Nanobody variants against 8-oxo-dGTP diphosphatase

The target is 8-oxo-dGTP diphosphatase: MGTIRVVCGVIFNEGRILLCRRKPEKSLGGYWEFPGGKIEVGETEEESLYRELQEELGIRVEIERYFKSVVHDYDGFTIELIAYICRSGQSVCVLTDHDEYQWVDKSELLNWKLAPADVPIANELCFMEQKMREG

The starting nanobody, numbered sequentially rather than by an antibody scheme, is: QLQLVESGGGLVQAGGSLRLSCTASGFADRMGWFRQGPGKEREFVASIYSDDGFTIYADSVKGRFTISRDNAKNTLYLQMNSLKSEDTAVYYCAANRHPEAYLSDDWKYWGKGTRVTVSS

In silico complex, binder last:
């Protein structure tokens, strides 16, 4: 069973992060996620992310850097979710695979019903802040 | 090869209640209900995931319908309360197994449907 590679954007606008809810009839319907999609043959991770965000949300982003990869096992197949830190100066223009979006404070990310692979990404975004505060 | 058989449809007066059942021939990671009313396209009603029991409802039925499942019996239920004439439809059980439950936007397995008629 091969690994399916998926890219997503942790997209900042004025200090808040974009979360999108998948349409209920779609795969993982009803879960919130960092938007993105599958990497197509012949694409780099960044090329895929730029294409997916334009297609799904109609936004252009500036990809700042790689953030984190999550390997999630769905009982016999594996996905690798590759997250990049992005910035956008525009709001969501269209919704195709999603039925809602929200700009969320970093500290609140784990209050949302996130898709399983997205949870470790959200946790790391919050964890660094909490650890510094305790130290 | 996953077979789904609905039951529990019938004639009910507006304001009444009805409970639909769907028995699956095996385990499914996601199960749900769709419906198709006269002259309308098939629409999503509700779904439930096996792993955490996460449920989601179409806005039109939220608060009136409750989806649940009995994993020991491979059976999905839809409790329909406060029924309206607009709920008249053929109700279809649908399911996806791993991996389609997580990767596919299409629902792979479908029952033949059970008719619900709500009279005024």
């Amino acid at each position: 069973m091969g690994t399916i590679r998926v890219v997503c954007g942790v997209i900042f606008n004025e200090g808040r992060i974009l979360l999108c809810r998948r349409k209920p009839e779609k795969s993982l319907g009803g879960y919130w996620e960092f938007p993105g999609g599958k990497i197509e043959v012949g694409e780099t991770e960044e090329e895929s992310l730029y294409r997916e965000l334009q297609e799904e949300l109609g936004i252009r982003v500036e990809i700042e850097r790689y953030f984190k990869s999550v390997v999630h096992d769905y009982d016999g197949f594996t996905i690798e979710l590759i997250a990049y830190i992005c910035r956008s100066g525009q709001s969501v223009c269209v919704l195709t695979d999603h039925d809602e979006y929200q700009w969320v404070d970093k500290s609140e990310l784990l209050n949302w019903k996130l898709a399983p692979a997205d949870v470790p990404i959200a946790n790391e975004l919050c964890f660094m802040e909490q650890k510094m505060r305790e130290g | 090869q996953l077979q789904l058989v609905e039951s529990g449809g019938g004639l009910v007066q507006a304001g009444g209640s009805l409970r639909l059942s769907c028995t699956a021939s095996g385990f499914a990671d996601r199960m749900g209900w769709f419906r198709q009313g006269p002259g309308k396209e098939r629409e999503f009603v509700a779904s439930i995931y096996s792993d955490d029991g996460f449920t989601i409802y179409a806005d039109s039925v939220k608060g009136r319908f409750t989806i649940s499942r009995d994993n020991a019996k491979n059976t999905l239920y839809l409790q329909m309360n406060s029924l309206k004439s607009e709920d008249t439809a053929v109700y279809y059980c649908a399911a996806n197994r791993h991996p389609e439950a997580y990767l596919s936007d299409d629902w792979k397995y479908w029952g033949k449907g059970t008719r619900v008629t709500v009279s005024s």

All structures and effects on binding here are computed from a model's assessment of the interface, not measured.

The first mutant carries R30T, and the modelled interface improves. The starting nanobody cannot be placed reliably, whereas this one settles with Thr30 just grazing the target's Ser27 and Leu28. Such slight contact does not explain the gain. R30T becomes the baseline.

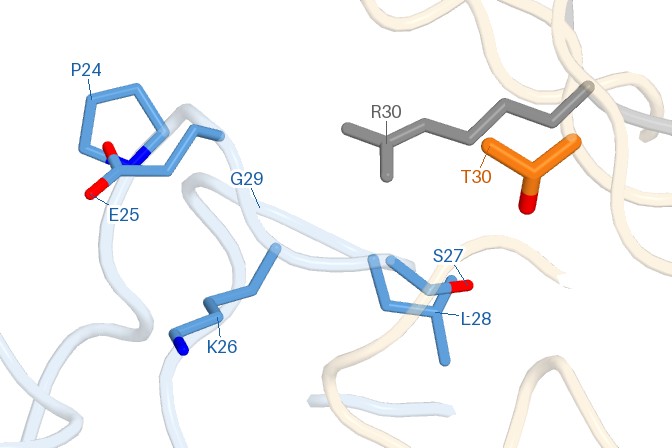
R30T beside target residues Pro24 to Gly29, with the old side chain gray, the new one orange and the target blue. In every panel, a dashed line is a polar contact in that particular model; the text counts only contacts that most of the models share.

With S47M, the modelled interface deteriorates sharply. Binder Ser47 only brushes target Pro24, and with methionine there is no dependable pose. The longer side chain may simply lack room, and serine stays.

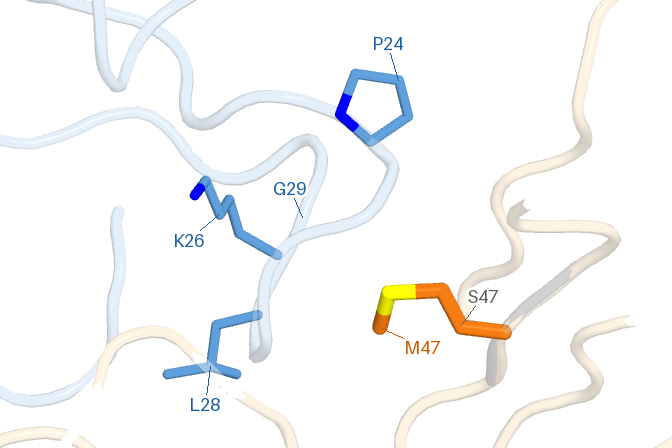
S47M laid onto the earlier pose, near target Pro24, Lys26, Leu28 and Gly29.

H98E leaves the modelled interface about the same. Binder His98 rests against target Tyr74, and glutamate keeps that contact while also reaching target Pro116. The added contact brings no clear benefit, so the baseline stands.

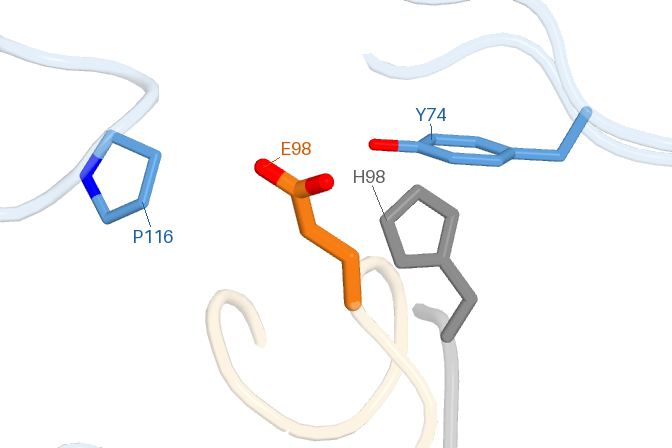
H98E with target Tyr74 and Pro116.

Y102L makes the modelled interface deteriorate. Binder Tyr102 lies against the target's Leu28, Tyr74 and Pro116, while the leucine mutant has no reliable placement. This largely nonpolar patch seems to need more than a smaller aliphatic group offers. Tyrosine is retained.

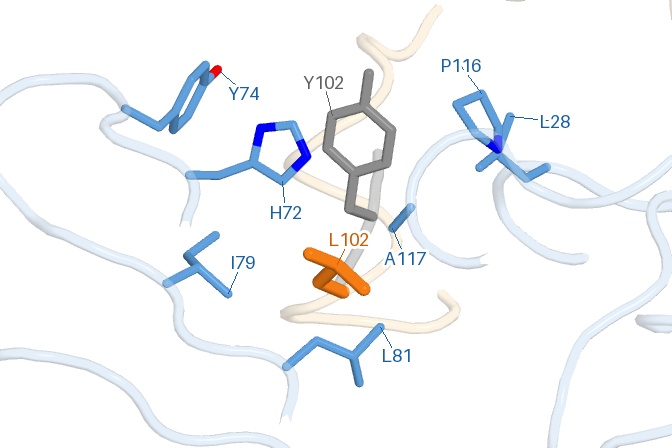
Y102L among target residues including Leu28, Tyr74 and Pro116.

Pairing Y49N with S104G has little effect on the modelled interface. Binder Tyr49 contacts target Leu28 and Tyr31; asparagine gives up the former but adds a hydrogen bond to the latter, possibly an even trade. Binder Ser104 skims target Arg22 and Ser27, and glycine skims only the arginine. Neither substitution is kept.

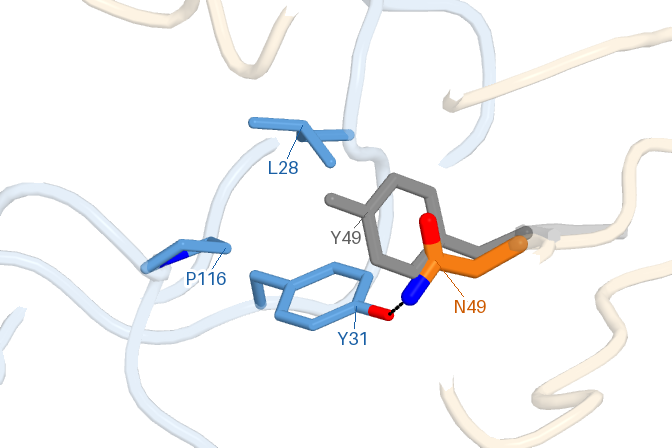
Y49N with target Leu28, Tyr31 and Pro116.

After L103F, the modelled interface holds steady. Binder Leu103 meets target Ile4 and Ile79, whereas phenylalanine meets target Val6, Ile79 and Ala117. The backbone of binder Ala101 also gains a hydrogen bond to target Ser27. Either hydrophobic side chain appears to suit this surface, and leucine remains.

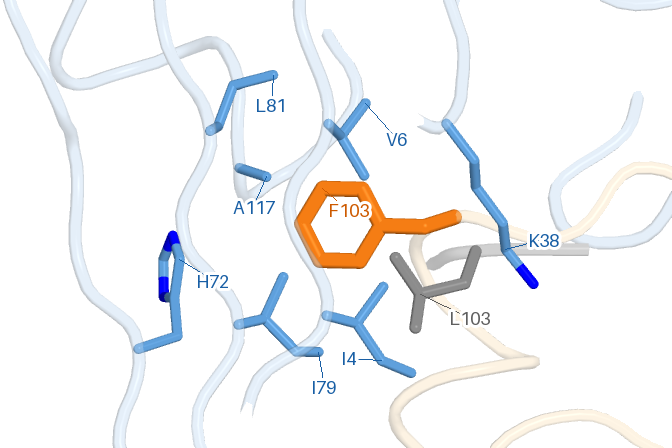
L103F among target residues including Ile4, Val6, Ile79 and Ala117.

The substitution E100S causes a large deterioration in the modelled interface and is dropped. Binder Glu100 has no consistent target contact in the baseline, yet the serine mutant cannot be positioned with confidence. Direct contacts do not account for this.

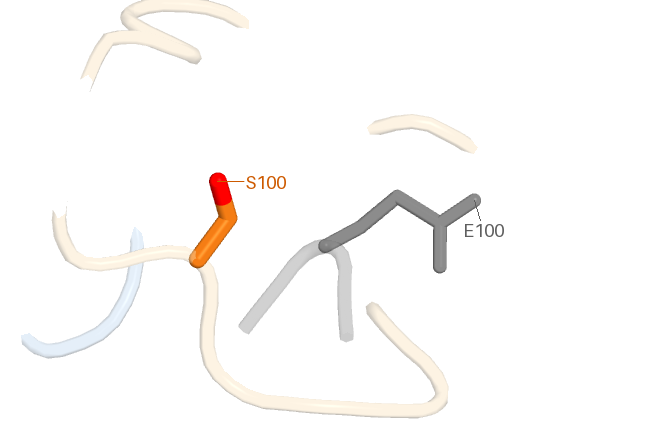
E100S laid onto the earlier pose, with no target residue close enough to draw.

With N96E, the modelled interface improves. Binder Asn96 hydrogen bonds to target Ser27; the longer glutamate lies against that serine and bonds to the backbone of target Leu28. The pose shifts as well. Binder Phe34 meets target Glu25, and binder Tyr49 leaves target Leu28 to touch target Lys113 and bond to the target's Gly29 backbone. Binder Asp52 loses its hydrogen bond to target Tyr31, and binder Phe54 leaves target Gly30. Reaching the main chain may seat the nanobody better on this loop. N96E joins R30T in the baseline.

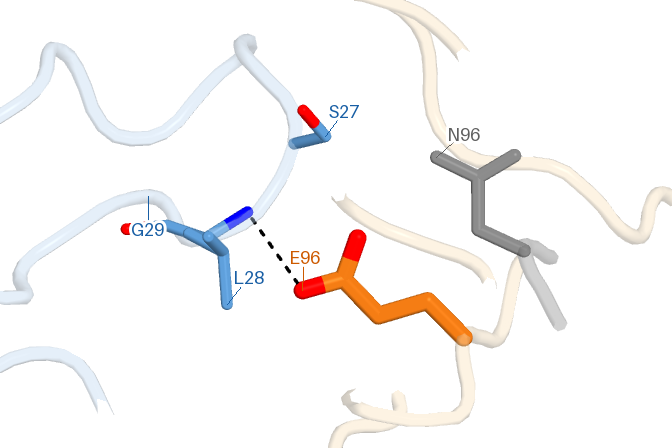
N96E with target Ser27, Leu28 and Gly29.

P99Y makes no appreciable difference to the modelled interface. Binder Pro99 contacts target Tyr74, and tyrosine extends that to the target's His72, Ile79 and Pro116. Covering more surface here is apparently not enough to help, and proline stays.

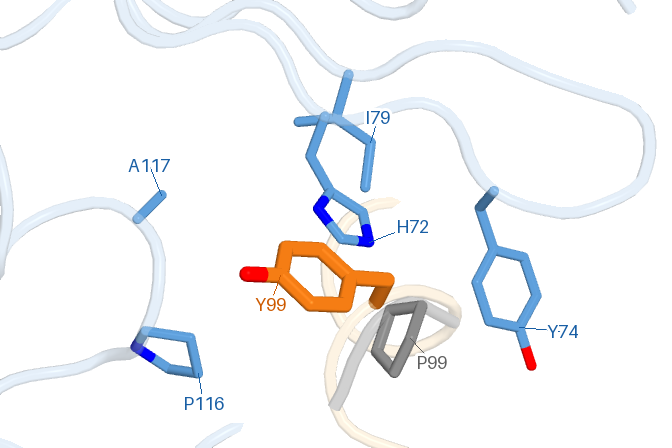
P99Y with target His72, Tyr74, Ile79, Pro116 and Ala117.

In the D105F mutant, the modelled interface deteriorates greatly. Binder Asp105 forms a salt bridge with target Arg22, despite lying near the like-charged target Asp97. Phenylalanine keeps the main-chain bond to target Ser27 and presses against the target's Arg22, Lys26, Asp97 and His98, but cannot pair charges. The pose moves: binder Tyr49 and Asp51 lose target Lys113, and Tyr49 also loses its bond to target Gly29. New packing by binder Phe54 and Pro99 does not compensate. A bulky nonpolar ring probably fits this charged patch poorly, and aspartate is retained.

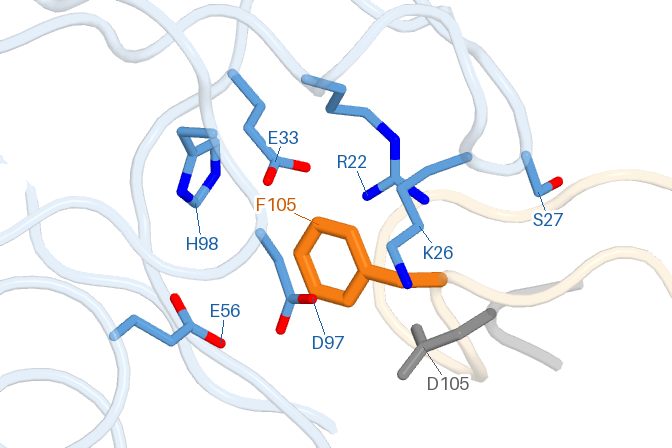
D105F among target residues including Arg22, Lys26, Ser27 and Asp97.

Together, H98I and P99S leave the modelled interface essentially unchanged. Binder His98 now hydrogen bonds to target Tyr31 and touches target Pro116, and isoleucine keeps only the proline contact. Binder Ser99 meets target Tyr74 as Pro99 does. Elsewhere, binder Tyr102 gains target Tyr74, binder Leu103 loses target Ile4, and binder Asp105 parts from both target Arg22 and Asp97, shedding an attraction along with a likely repulsion. The pair is not adopted.

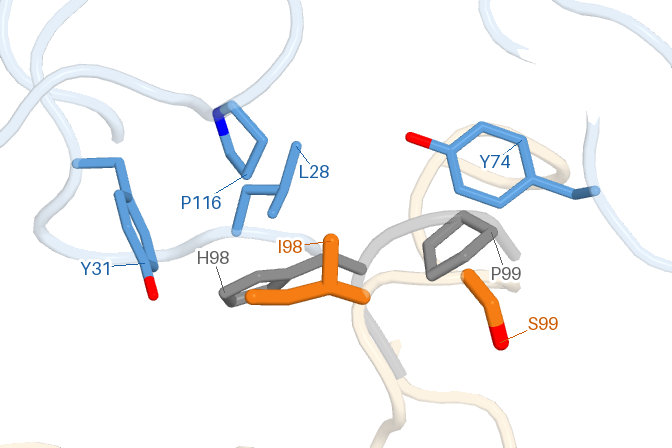
H98I and P99S with target Leu28, Tyr31, Tyr74 and Pro116.

When T30R is combined with H98I, the modelled interface improves. Binder Thr30 has no lasting contact, whereas arginine hydrogen bonds to the backbone of target Pro24 and Lys26 and lies on target Gly29. Binder Ile98 trades histidine's contact with target Tyr31 for nonpolar packing on target Leu28, keeping target Pro116. Binder Trp107 gains a bond to the target's Glu25 backbone, while binder Asp51 loses its salt bridge to target Lys113.

Neither substitution is tested alone, so the credit cannot be assigned. Since removing Arg30 helps in the starting design, its value probably depends on context, perhaps on the pose that comes with Glu96. Both substitutions enter the baseline.

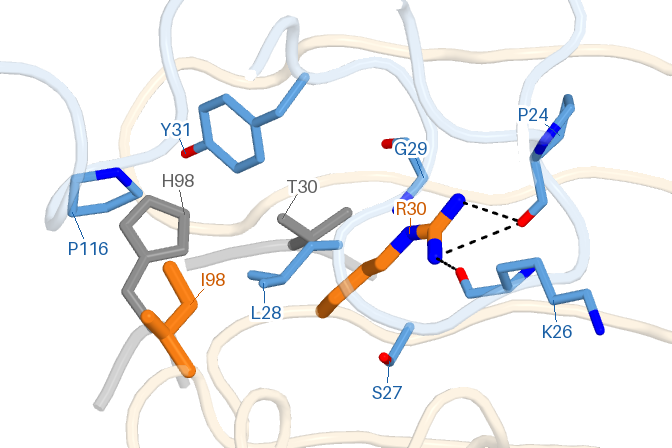
T30R and H98I with target residues including Pro24, Lys26, Leu28 and Pro116.

D51L with P99W gives much the same modelled interface. Binder Asp51 now only grazes target Tyr31, and leucine finds no regular partner. Binder Pro99 touches target Tyr74 and Phe77, while tryptophan spreads over the target's His72, Tyr74, Ile79, Pro116 and Ala117. As with tyrosine, a larger ring here comes with no evident advantage, and the baseline is unchanged.

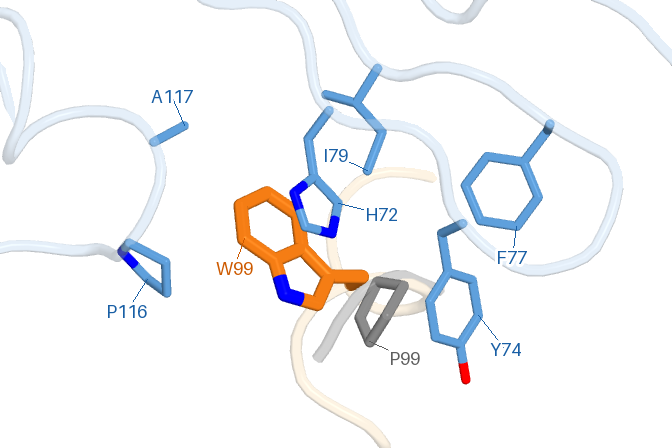
P99W among target residues including His72, Tyr74, Phe77 and Pro116.

For A101S, the modelled interface stays about level. Both alanine and serine contact target Leu28 and hydrogen bond through their backbone to target Ser27. The added hydroxyl seems to contribute little, so alanine stays.

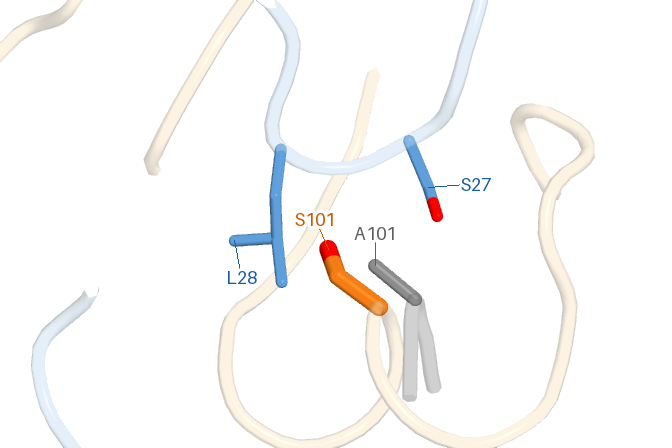
A101S with target Ser27 and Leu28.

With R30E and F54I, the modelled interface deteriorates. Binder Glu30 loses arginine's bonds to the target's Pro24 and Lys26 backbone and scarcely reaches target Gly29, and binder Trp107 loses its bond to target Glu25. Binder Ile54 contacts target Lys113 just as phenylalanine does. Glutamate cannot donate hydrogen bonds to backbone carbonyls, a plausible cause, although the two substitutions are not separated. Both are discarded.

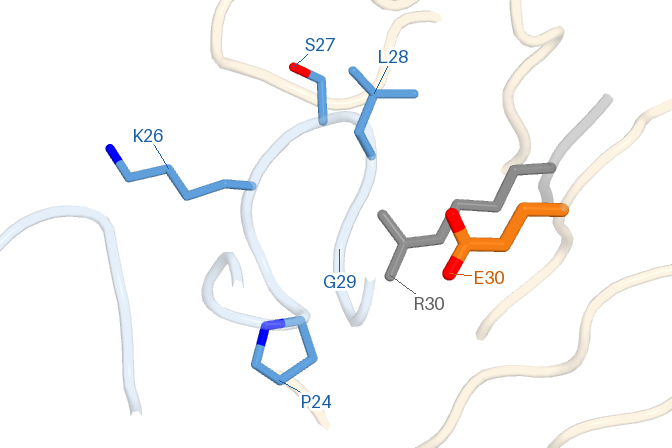
R30E near target residues including Pro24, Lys26 and Gly29.

The mutant carrying Y102S and D106H shows a severe deterioration of the modelled interface. In this baseline, binder Tyr102 sits against the target's Leu28, Ile79 and Ala117 and hydrogen bonds to that alanine's backbone. Serine only skims the first two. Binder residue 106 brushes target Ser27 as either aspartate or histidine. Binder Pro99 also loses target Phe77, and binder Trp107 its bond to target Lys26. Vacating the tyrosine's site is a likely cause, though D106H may contribute. Neither is carried forward.

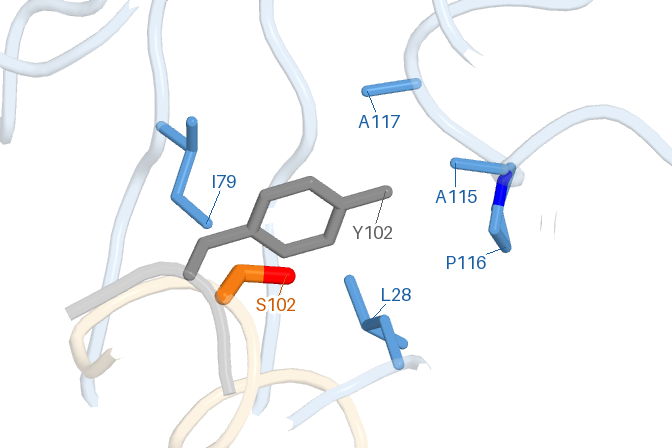
Y102S with target Leu28, Ile79 and Ala115 to Ala117.

I56T plus E100D makes the modelled interface deteriorate. Binder residue 56 contacts target Pro24 either way. Binder Glu100 now rests on target Phe77, which the shorter aspartate hardly reaches. Lost reach at 100, a more polar side chain at 56, or both could be responsible, and the baseline stands.

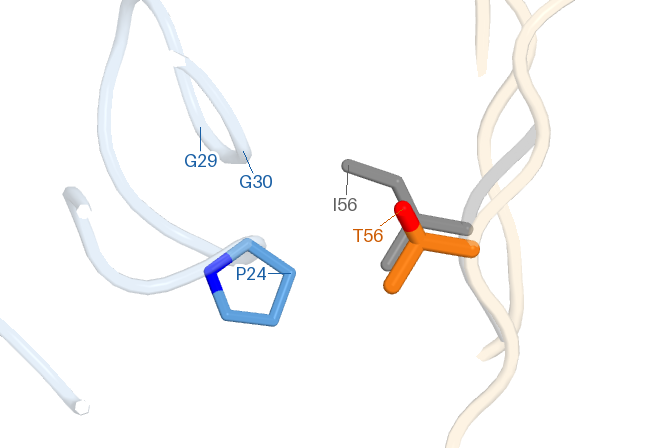
I56T with target Pro24, Gly29 and Gly30.

Under Y102F, the modelled interface deteriorates. Phenylalanine preserves the packing on target Leu28, Ile79 and Ala117 but lacks the hydroxyl that bonds to the Ala117 backbone. Nearby hydrogen bonds rearrange: target Ser27 gains binder Glu96 and Asp105 as partners and loses binder Ala101, and binder Trp107 releases target Lys26. The hydroxyl thus appears to matter in addition to the ring, and tyrosine is kept.

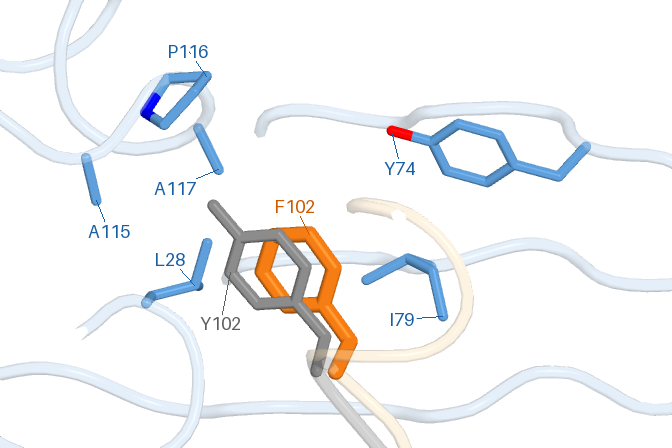
Y102F among target residues including Leu28, Ile79 and Ala117.

The best design overall is the baseline formed by T30R and H98I: QLQLVESGGGLVQAGGSLRLSCTASGFADRMGWFRQGPGKEREFVASIYSDDGFTIYADSVKGRFTISRDNAKNTLYLQMNSLKSEDTAVYYCAAERIPEAYLSDDWKYWGKGTRVTVSS

With Arg30 restored, it differs from the start only by N96E and H98I. Its modelled interface is greatly improved and is predicted with confidence.

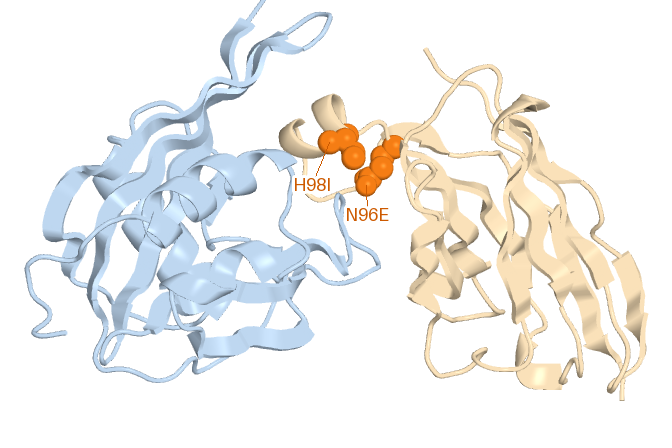
The final complex, with the target pale blue, the binder pale orange, and the N96E and H98I side chains as orange spheres.

The predictions favor a binder that hydrogen bonds along the backbone of the target loop from Pro24 to Gly29. On the nanobody, this means a long donor at Arg30, the reach of Glu96, and the aromatic donors Tyr49 and Trp107, while the main chain at 101, 104 and 105 holds target Ser27. They also favor tyrosine at binder position 102, with its ring on target Leu28 and Ile79 and its hydroxyl at the target's Ala117 backbone. Around it, binder Ile98 and Leu103 supply nonpolar packing, and binder Asp105 offers a small acidic group to target Arg22.

Binder positions 98, 99, 101 and 103 tolerate the alternatives tried, but extra aromatic bulk at 99 or 103 brings no predicted gain. The predictions argue against replacing the binder's Tyr102, shortening its Glu100, or placing methionine at 47 or phenylalanine at 105, and, less certainly, against an acidic side chain at 30.